Designing a nanobody against a ubiquitin-like domain-containing protein

The target, a ubiquitin-like domain-containing protein from Pancrustacea: MSVYLMLRRMKITMFTDATESTKVSELKRIIQGLTKVEPDNQRLLTEDNRVMEDDCPLSDYGLTSATAKAQSPASLSLAFRMGKWRI

The starting nanobody, numbered sequentially rather than by an antibody scheme: QVQLVESGGGSVQAGGSLRLSCAASGRTFSLKVMAWFRQAPGKERENVAVIFLSSGSTYYAESVKGRFTISRDNAKNTVYLQMNSLKPEDTAVYYCAASRSRLIIADSDSPYDYWGQGTQVTVSS

The two are predicted to dock like this:
Amino acid sequence: MSVYLMLRRMKITMFTDATESTKVSELKRIIQGLTKVEPDNQRLLTEDNRVMEDDCPLSDYGLTSATAKAQSPASLSLAFRMGKWRI
Amino acid sequence: QVQLVESGGGSVQAGGSLRLSCAASGRTFSLKVMAWFRQAPGKERENVAVIFLSSGSTYYAESVKGRFTISRDNAKNTVYLQMNSLKPEDTAVYYCAASRSRLIIADSDSPYDYWGQGTQVTVSS
């Protein structure tokens, strides 16, 4: 089942599709492809500021086809480690 | 290497319709996203519509929602933009773009690896 994600870091908004079963680690690799930041230097957070764990699927965080729609994507925050974590 | 060639542009009166085509050739199986952008004289280029090639999911700029439809023909590596209820404000050069990444940046050229030459659309009142 497809989910649609809006990833926000600083003033930049990014969009991607994924599936409910996509692992957080896989999403970090997608982000690595564009941004060139290693997954170990990435932190993804839910809208309520929970840190998302690499081995968990997106569905563990309530990201489903019912809640993360193309016209109403789910919002996540993205931080990179550059000495300290920065959102 | 991928080449993108747009076609279908032209002149039409307000309220009319046009269908743009974007044919992709070369190593097209690497593409994850295709999109239409447009640039009116004196304005910055803006995203119009996006299609995620694996899922078929689509995204539209607010100014074109309900009037434009992006679609694809899997057999021909071709993406279309059906433009209905055209307004003079839609006058622009329309560009096809493609990305090898599933991640795009909102209303930005940066994620797109390949671009067509553009096709002119002119809507007269």

All structures and binding outcomes here are computed predictions, and none has been measured.

1. The binder's Arg102, in CDR3, forms a salt bridge with the target's Asp17 and a backbone hydrogen bond to Thr16. Does changing Arg102 to His hurt binding? No, it is predicted to help greatly, and this variant becomes the current lead. Histidine keeps the backbone bond, hydrogen-bonds to both the side chain and backbone of Asp17, and rests against the target's Ile30. The binder's Ser57 also gains hydrogen bonds to the target's Ser2 and Asp17. A compact polar ring may suit this partly greasy spot better than a long, charged chain.

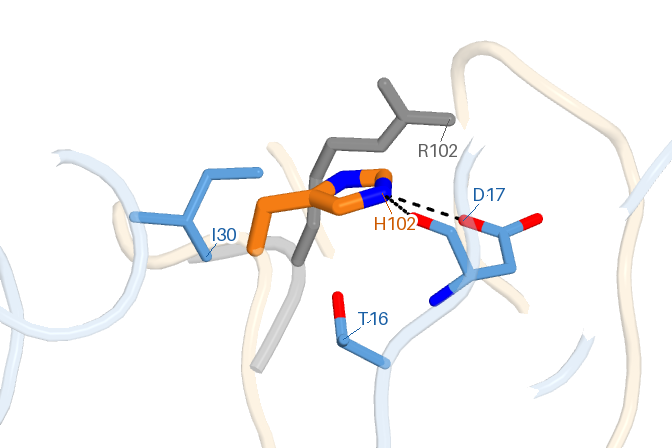
Arg102 to His near the target's Thr16, Asp17 and Ile30, with the old side chain gray, the new one orange and target residues blue. Dashes in these pictures mark polar contacts in a single prediction; the text goes by what most predictions agree on, which may be fewer bonds.

2. The binder's Ile105, in CDR3, lies against Leu34 in the target's helix. Does Ile105 to Leu bring stronger binding than the current lead's? No, predicted binding weakens sharply. Leucine keeps Leu34 and adds the target's Met14, while the binder's Leu103 trades the target's Thr16 for Ile30. Isoleucine branches next to the backbone, which favors an extended chain, and that shape may matter more than an added contact.

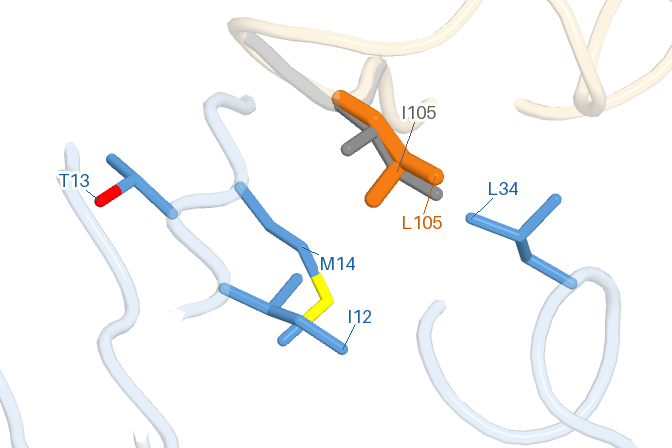
Ile105 to Leu beside the target's Ile12, Met14 and Leu34.

3. The binder's Tyr59, in CDR2, packs against the target's Phe15. How does Tyr59 to Trp compare with the current lead? It probably underperforms and is not kept. Tryptophan meets the same Phe15 and finds no new partner, so the contacts do not explain the decline.

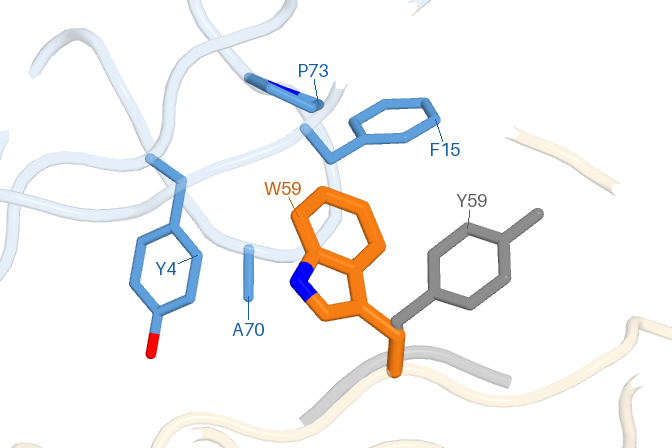
Tyr59 to Trp near the target's Tyr4 and Phe15.

4. The binder's Tyr59 touches the target's Phe15, and its Leu103, in CDR3, touches the target's Met14, Thr16 and Leu34. Does combining Tyr59 to Trp with Leu103 to Ile hurt binding? No, the pair is predicted to help, and both enter the current lead. Ile103 keeps leucine's partners and adds the target's Ile30 and Ile31. Trp59 only grazes Phe15, and the binder's Ser101 eases away from Leu34. Since Trp59 alone was unfavorable, the gain probably comes from isoleucine fitting the hydrophobic groove between the target's strand and helix.

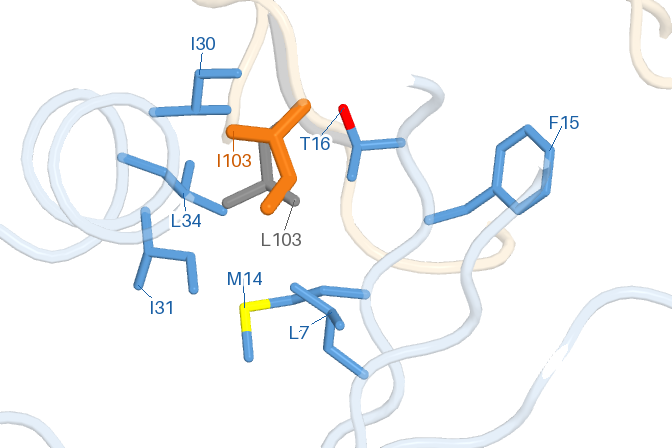
Leu103 to Ile among the target's Met14, Thr16, Ile30, Ile31 and Leu34.

5. With Ile103 now in place, the binder's Ile105 still touches the target's Leu34. Does Ile105 to Leu strengthen binding in this setting? No, modelled binding again falls steeply. Leucine once more contacts the target's Met14 and Leu34. The repeat suggests a preference of position 105 itself, whichever of the two residues occupies 103.

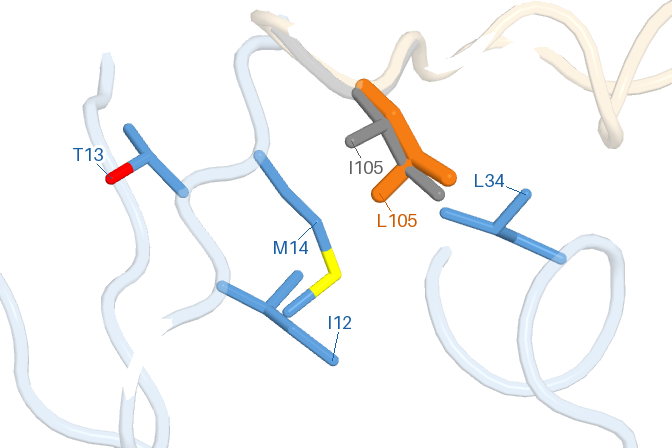
Ile105 to Leu with the target's Thr13, Met14 and Leu34.

6. The binder's Ser55, in CDR2, hydrogen-bonds to the target's Asp17. How does Ser55 to Arg fare against the current lead? It probably outperforms it, and is carried forward. Arginine forms a salt bridge with Asp17, bonds to its backbone and lies along the target's Ala18 and Thr19. The binder's Phe52 gains contact with Asp17, though its Ser57 loses a bond to the target's Tyr4. Positive charge and longer reach likely both suit this acidic site.

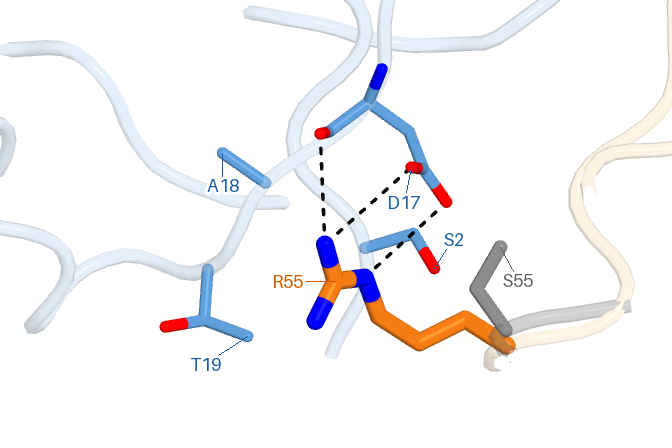
Ser55 to Arg near the target's Asp17, Ala18 and Thr19.

7. The binder's Tyr112, in CDR3, has no lasting contact with the target. Does Tyr112 to Phe hurt binding? Yes, it is predicted to, and the tyrosine stays. Phenylalanine makes no steady contact either, but the binder's Arg55 loses its bond to the target's Asp17 backbone, Ile103 leaves the target's Ile31, and Phe52 replaces Ala106 against the target's Phe15. The tyrosine hydroxyl may help hold CDR3 in shape, which would make the effect indirect.

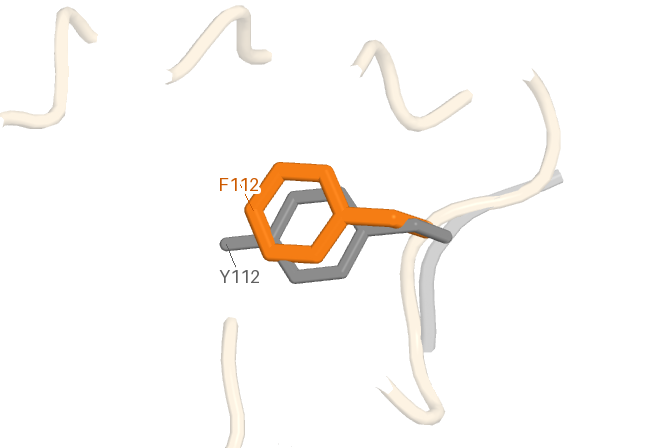
Tyr112 to Phe, with no target residue close enough to be drawn.

8. The binder's His102 bonds to the target's Thr16 and Asp17 and touches Ile30. Its Ile104 pairs backbone to backbone with the target's Phe15 and packs against it. Do His102 to Leu and Ile104 to Val together strengthen binding? No, predicted binding is far weaker, and no reliable bound structure emerges. Leucine's side chain cannot hydrogen-bond to Asp17, and valine offers Phe15 less surface, but their effects cannot be separated.

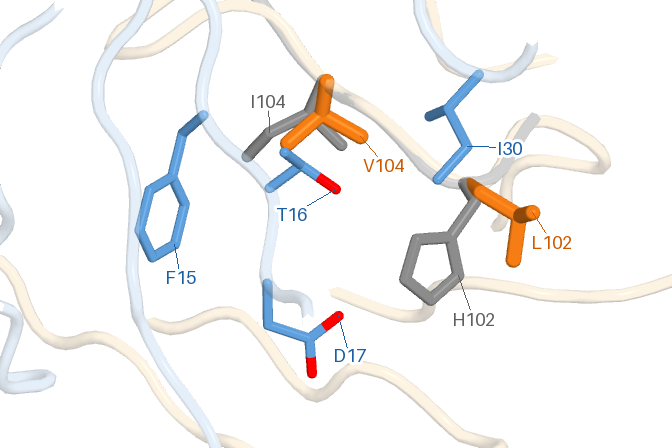
His102 to Leu and Ile104 to Val, with the target's Phe15, Thr16, Asp17 and Ile30.

9. The binder's His102 and Ile104 again start out against the target's strand from Phe15 to Asp17. How does His102 to Asn with Ile104 to Leu compare with the current lead? It probably underperforms by a wide margin, and its placement on the target is uncertain. Asparagine is polar but lacks histidine's ring, while leucine moves the branch point away from the backbone. Either could be responsible.

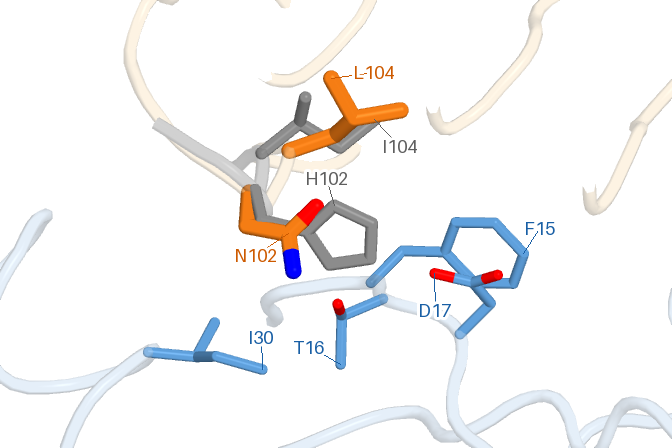
His102 to Asn and Ile104 to Leu, with the target's Phe15, Thr16, Asp17 and Ile30.

10. The binder's Trp59 brushes the target's Phe15, and its Ser101, in CDR3, brushes the target's Gly33 and Leu34. Does Trp59 to Gln with Ser101 to Pro hurt binding? Yes, the predicted loss is large, leaving no dependable model of the complex. Proline could distort the backbone just before His102, and glutamine removes an aromatic surface, but neither can be singled out.

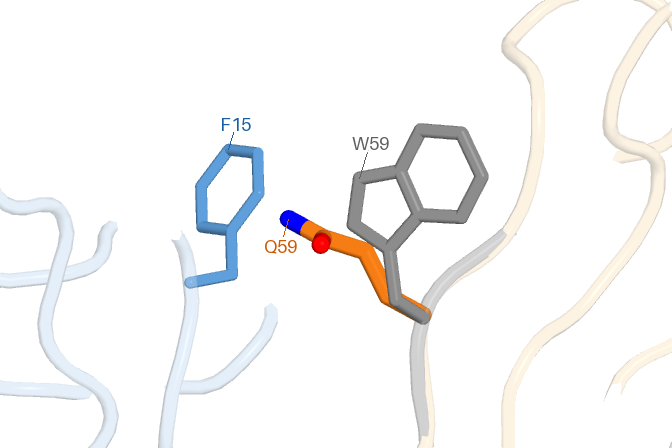
Trp59 to Gln near the target's Phe15, with the variant laid onto the earlier design's pose.

11. The binder's Ile104 meets the target's Phe15 through both backbone and side chain. Does Ile104 to Phe bring stronger binding? No, predicted binding about matches the current lead's, and isoleucine stays. Phenylalanine preserves both interactions. The binder's Ser101 gains a bond to the target's Gly33 backbone and Ile105 reaches the target's Met14, but Ala106 loses its hold on the target's Thr13. These shifts may cancel out.

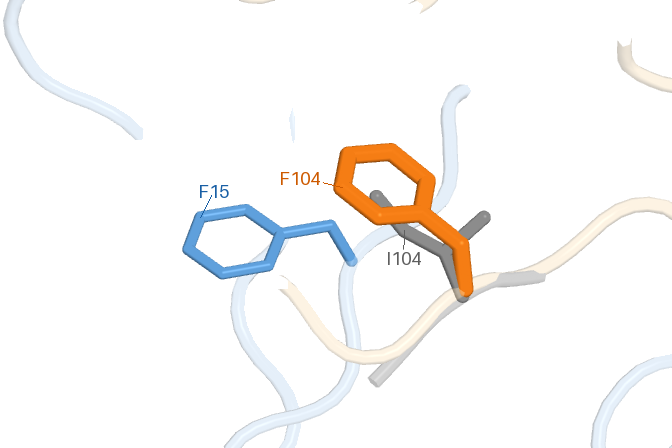
Ile104 to Phe against the target's Phe15.

12. In CDR3, the binder's Ala106 pairs with the backbone of the target's Thr13 and touches Thr13 and Phe15, while its Asp109 has no steady partner on the target. How does Ala106 to Ile with Asp109 to Glu compare with the current lead? It probably outperforms it, and both substitutions are kept. Ile106 has the same partners as alanine, and Glu109 still has none. The binder's Phe52 gains Phe15, and Ile103 loses the target's Ile31. A larger, strand-favoring side chain at 106 is a plausible cause, but neither substitution is tested alone.

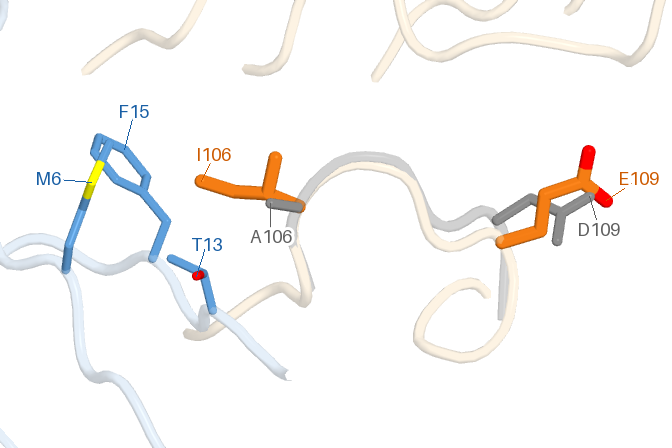
Ala106 to Ile and Asp109 to Glu, with the target's Met6, Thr13 and Phe15.

13. The binder's Ser57, in CDR2, hydrogen-bonds to the target's Ser2 and Asp17 and touches Tyr4. Does Ser57 to Asp hurt binding? Yes, severely, according to the prediction. Aspartate bonds to Tyr4 instead, and the binder's Arg55 loses its salt bridge and backbone bond to Asp17. New contacts with the target's Tyr4, Met6 and Gln71 do not compensate. A negative charge probably repels Asp17 and shifts CDR2.

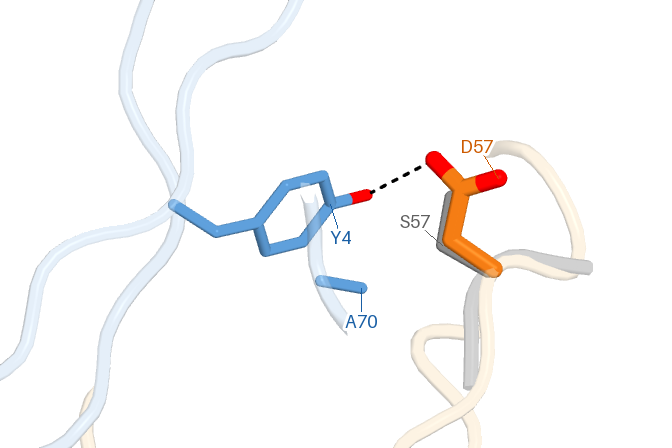
Ser57 to Asp near the target's Tyr4 and Ala70, with the old binder laid onto the new pose.

14. The binder's Arg55 holds the target's Asp17 by a salt bridge and a hydrogen bond, and touches Ala18 and Thr19. Does Arg55 to Phe strengthen binding? No, computed binding weakens greatly. Only the Thr19 contact survives. Bulk alone apparently cannot replace a side chain that pairs with the aspartate.

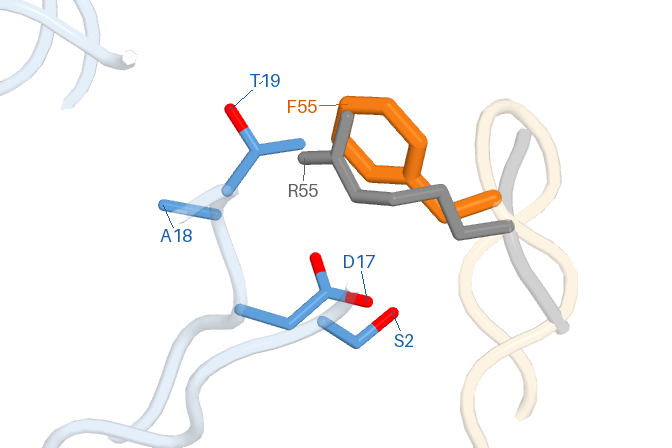
Arg55 to Phe near the target's Asp17, Ala18 and Thr19.

15. The binder's Arg55 engages the target's Asp17 through Thr19, and its Ile103 touches the target's Met14, Thr16, Ile30 and Leu34. How does Arg55 to Ser with Ile103 to Leu compare with the current lead? It probably underperforms considerably. Serine keeps a hydrogen bond to Asp17 but no salt bridge, and leucine contacts the target's Ile31 instead of Ile30. The binder's Phe52, Ser57 and Ile105 also lose contacts. Both substitutions restore starting residues, so the result fits the earlier gains without showing which matters more.

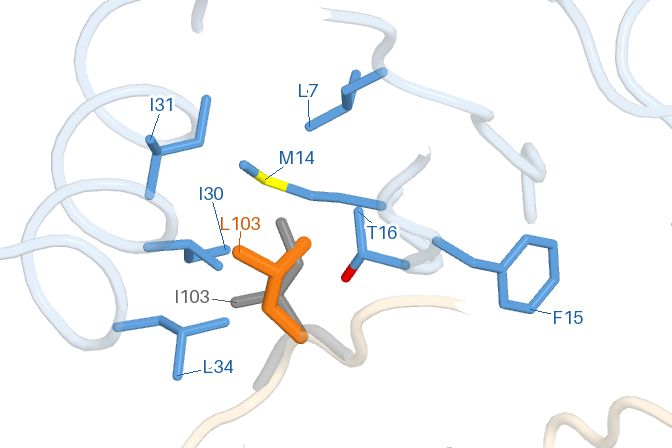
Ile103 to Leu among the target's Met14, Thr16, Ile30, Ile31 and Leu34.

16. The binder's Ser57 bonds to the target's Ser2 and Asp17, and its Ile103 sits in the groove beside the target's Met14. Does Ser57 to Gly with Ile103 to Thr hurt binding? Yes, a large loss is predicted. Glycine offers only a backbone bond to the target's Tyr4. Threonine hydrogen-bonds to the target's Thr16 and retains Ile30 and Leu34, but loses Met14. The binder's Arg55 also slips from the target's Ala18, Thr19 and Asp17 backbone. Both the missing hydroxyl at 57 and the smaller, polar residue at 103 may contribute.

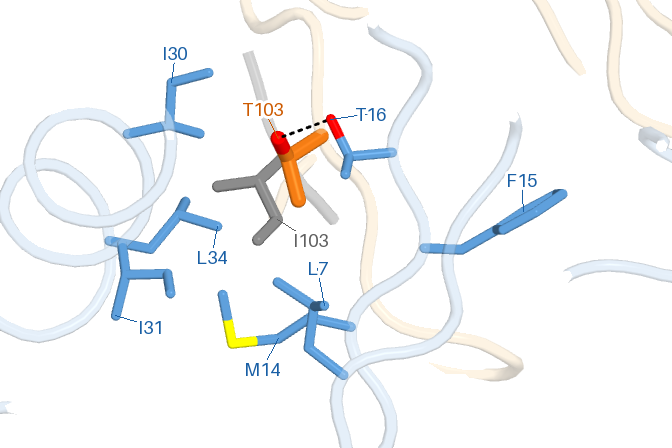
Ile103 to Thr among the target's Met14, Thr16, Ile30 and Leu34.

17. The binder's Ile106 pairs with the backbone of the target's Thr13 and packs against Thr13 and Phe15. Does Ile106 to Met bring stronger binding? No, predicted binding is essentially unchanged, and isoleucine stays. Methionine keeps those interactions and also reaches the target's Met6. This position seems to accept different hydrophobic shapes.

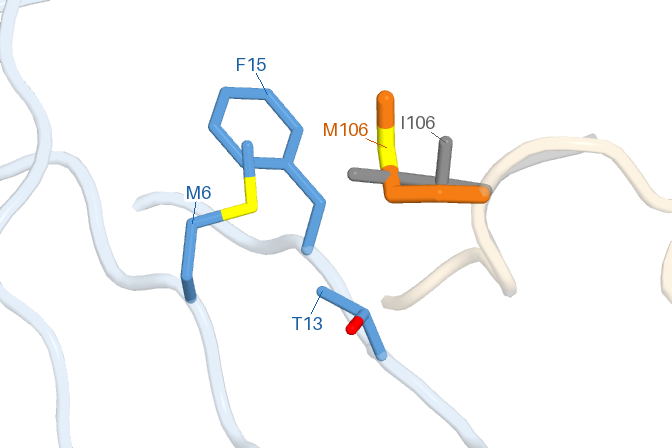
Ile106 to Met with the target's Met6, Thr13 and Phe15.

18. The binder's Ile105 lies against the target's Ile12 and Leu34. How does Ile105 to Tyr compare with the current lead? It probably underperforms and is dropped. Tyrosine keeps both partners and, like leucine, adds the target's Met14 without benefit. Both replacements lack isoleucine's branch next to the backbone, which may be what this site prefers.

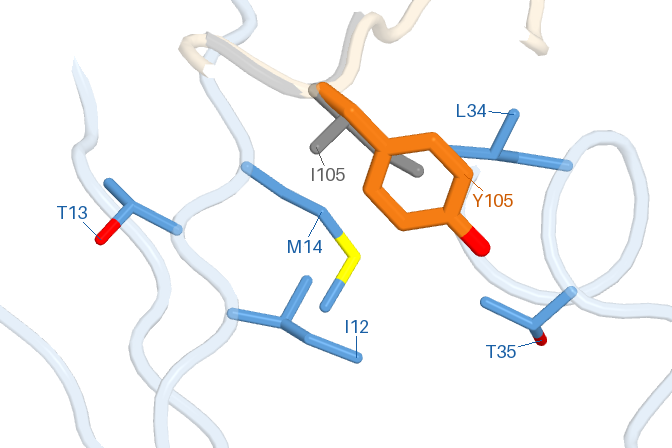
Ile105 to Tyr beside the target's Ile12, Met14 and Leu34.

The best design is variant 12, which is predicted to bind far better than the starting nanobody and has a confidently modelled interface. It carries Ser55 to Arg, Tyr59 to Trp, Arg102 to His, Leu103 to Ile, Ala106 to Ile and Asp109 to Glu.

Its sequence: QVQLVESGGGSVQAGGSLRLSCAASGRTFSLKVMAWFRQAPGKERENVAVIFLSRGSTWYAESVKGRFTISRDNAKNTVYLQMNSLKPEDTAVYYCAASRSHIIIIDSESPYDYWGQGTQVTVSS

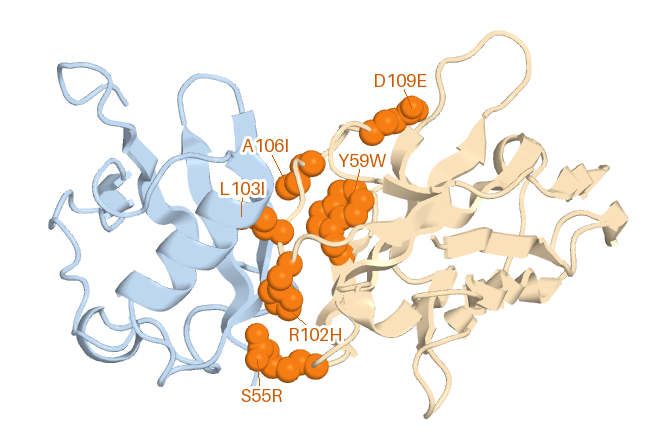
The whole final complex, with the target pale blue, the binder pale orange and side chains that differ from the start as orange spheres.

The predictions favor a binder whose CDR3 runs along the target's strand, with backbone bonds from positions 102, 104 and 106 to the target's Thr16, Phe15 and Thr13. Isoleucine is preferred at binder positions 103 and 105, facing the hydrophobic surface around the target's Met14, Ile30 and Leu34. There is more freedom at 104 (Ile or Phe) and 106 (Ile or Met), both of which pack against the target's Phe15.

Around the target's Asp17, the predictions favor histidine at binder position 102, arginine at 55 and a small, neutral hydroxyl at 57, with Phe52 packed alongside. Trp59 is carried along without evidence that it helps. The models argue against an acid at 57, phenylalanine at 55, leucine or tyrosine at 105, and removing the hydroxyl of Tyr112. Proline at 101, glutamine at 59, glycine at 57, threonine at 103 and the paired replacements at 102 and 104 also warrant caution, though each appears only in combination.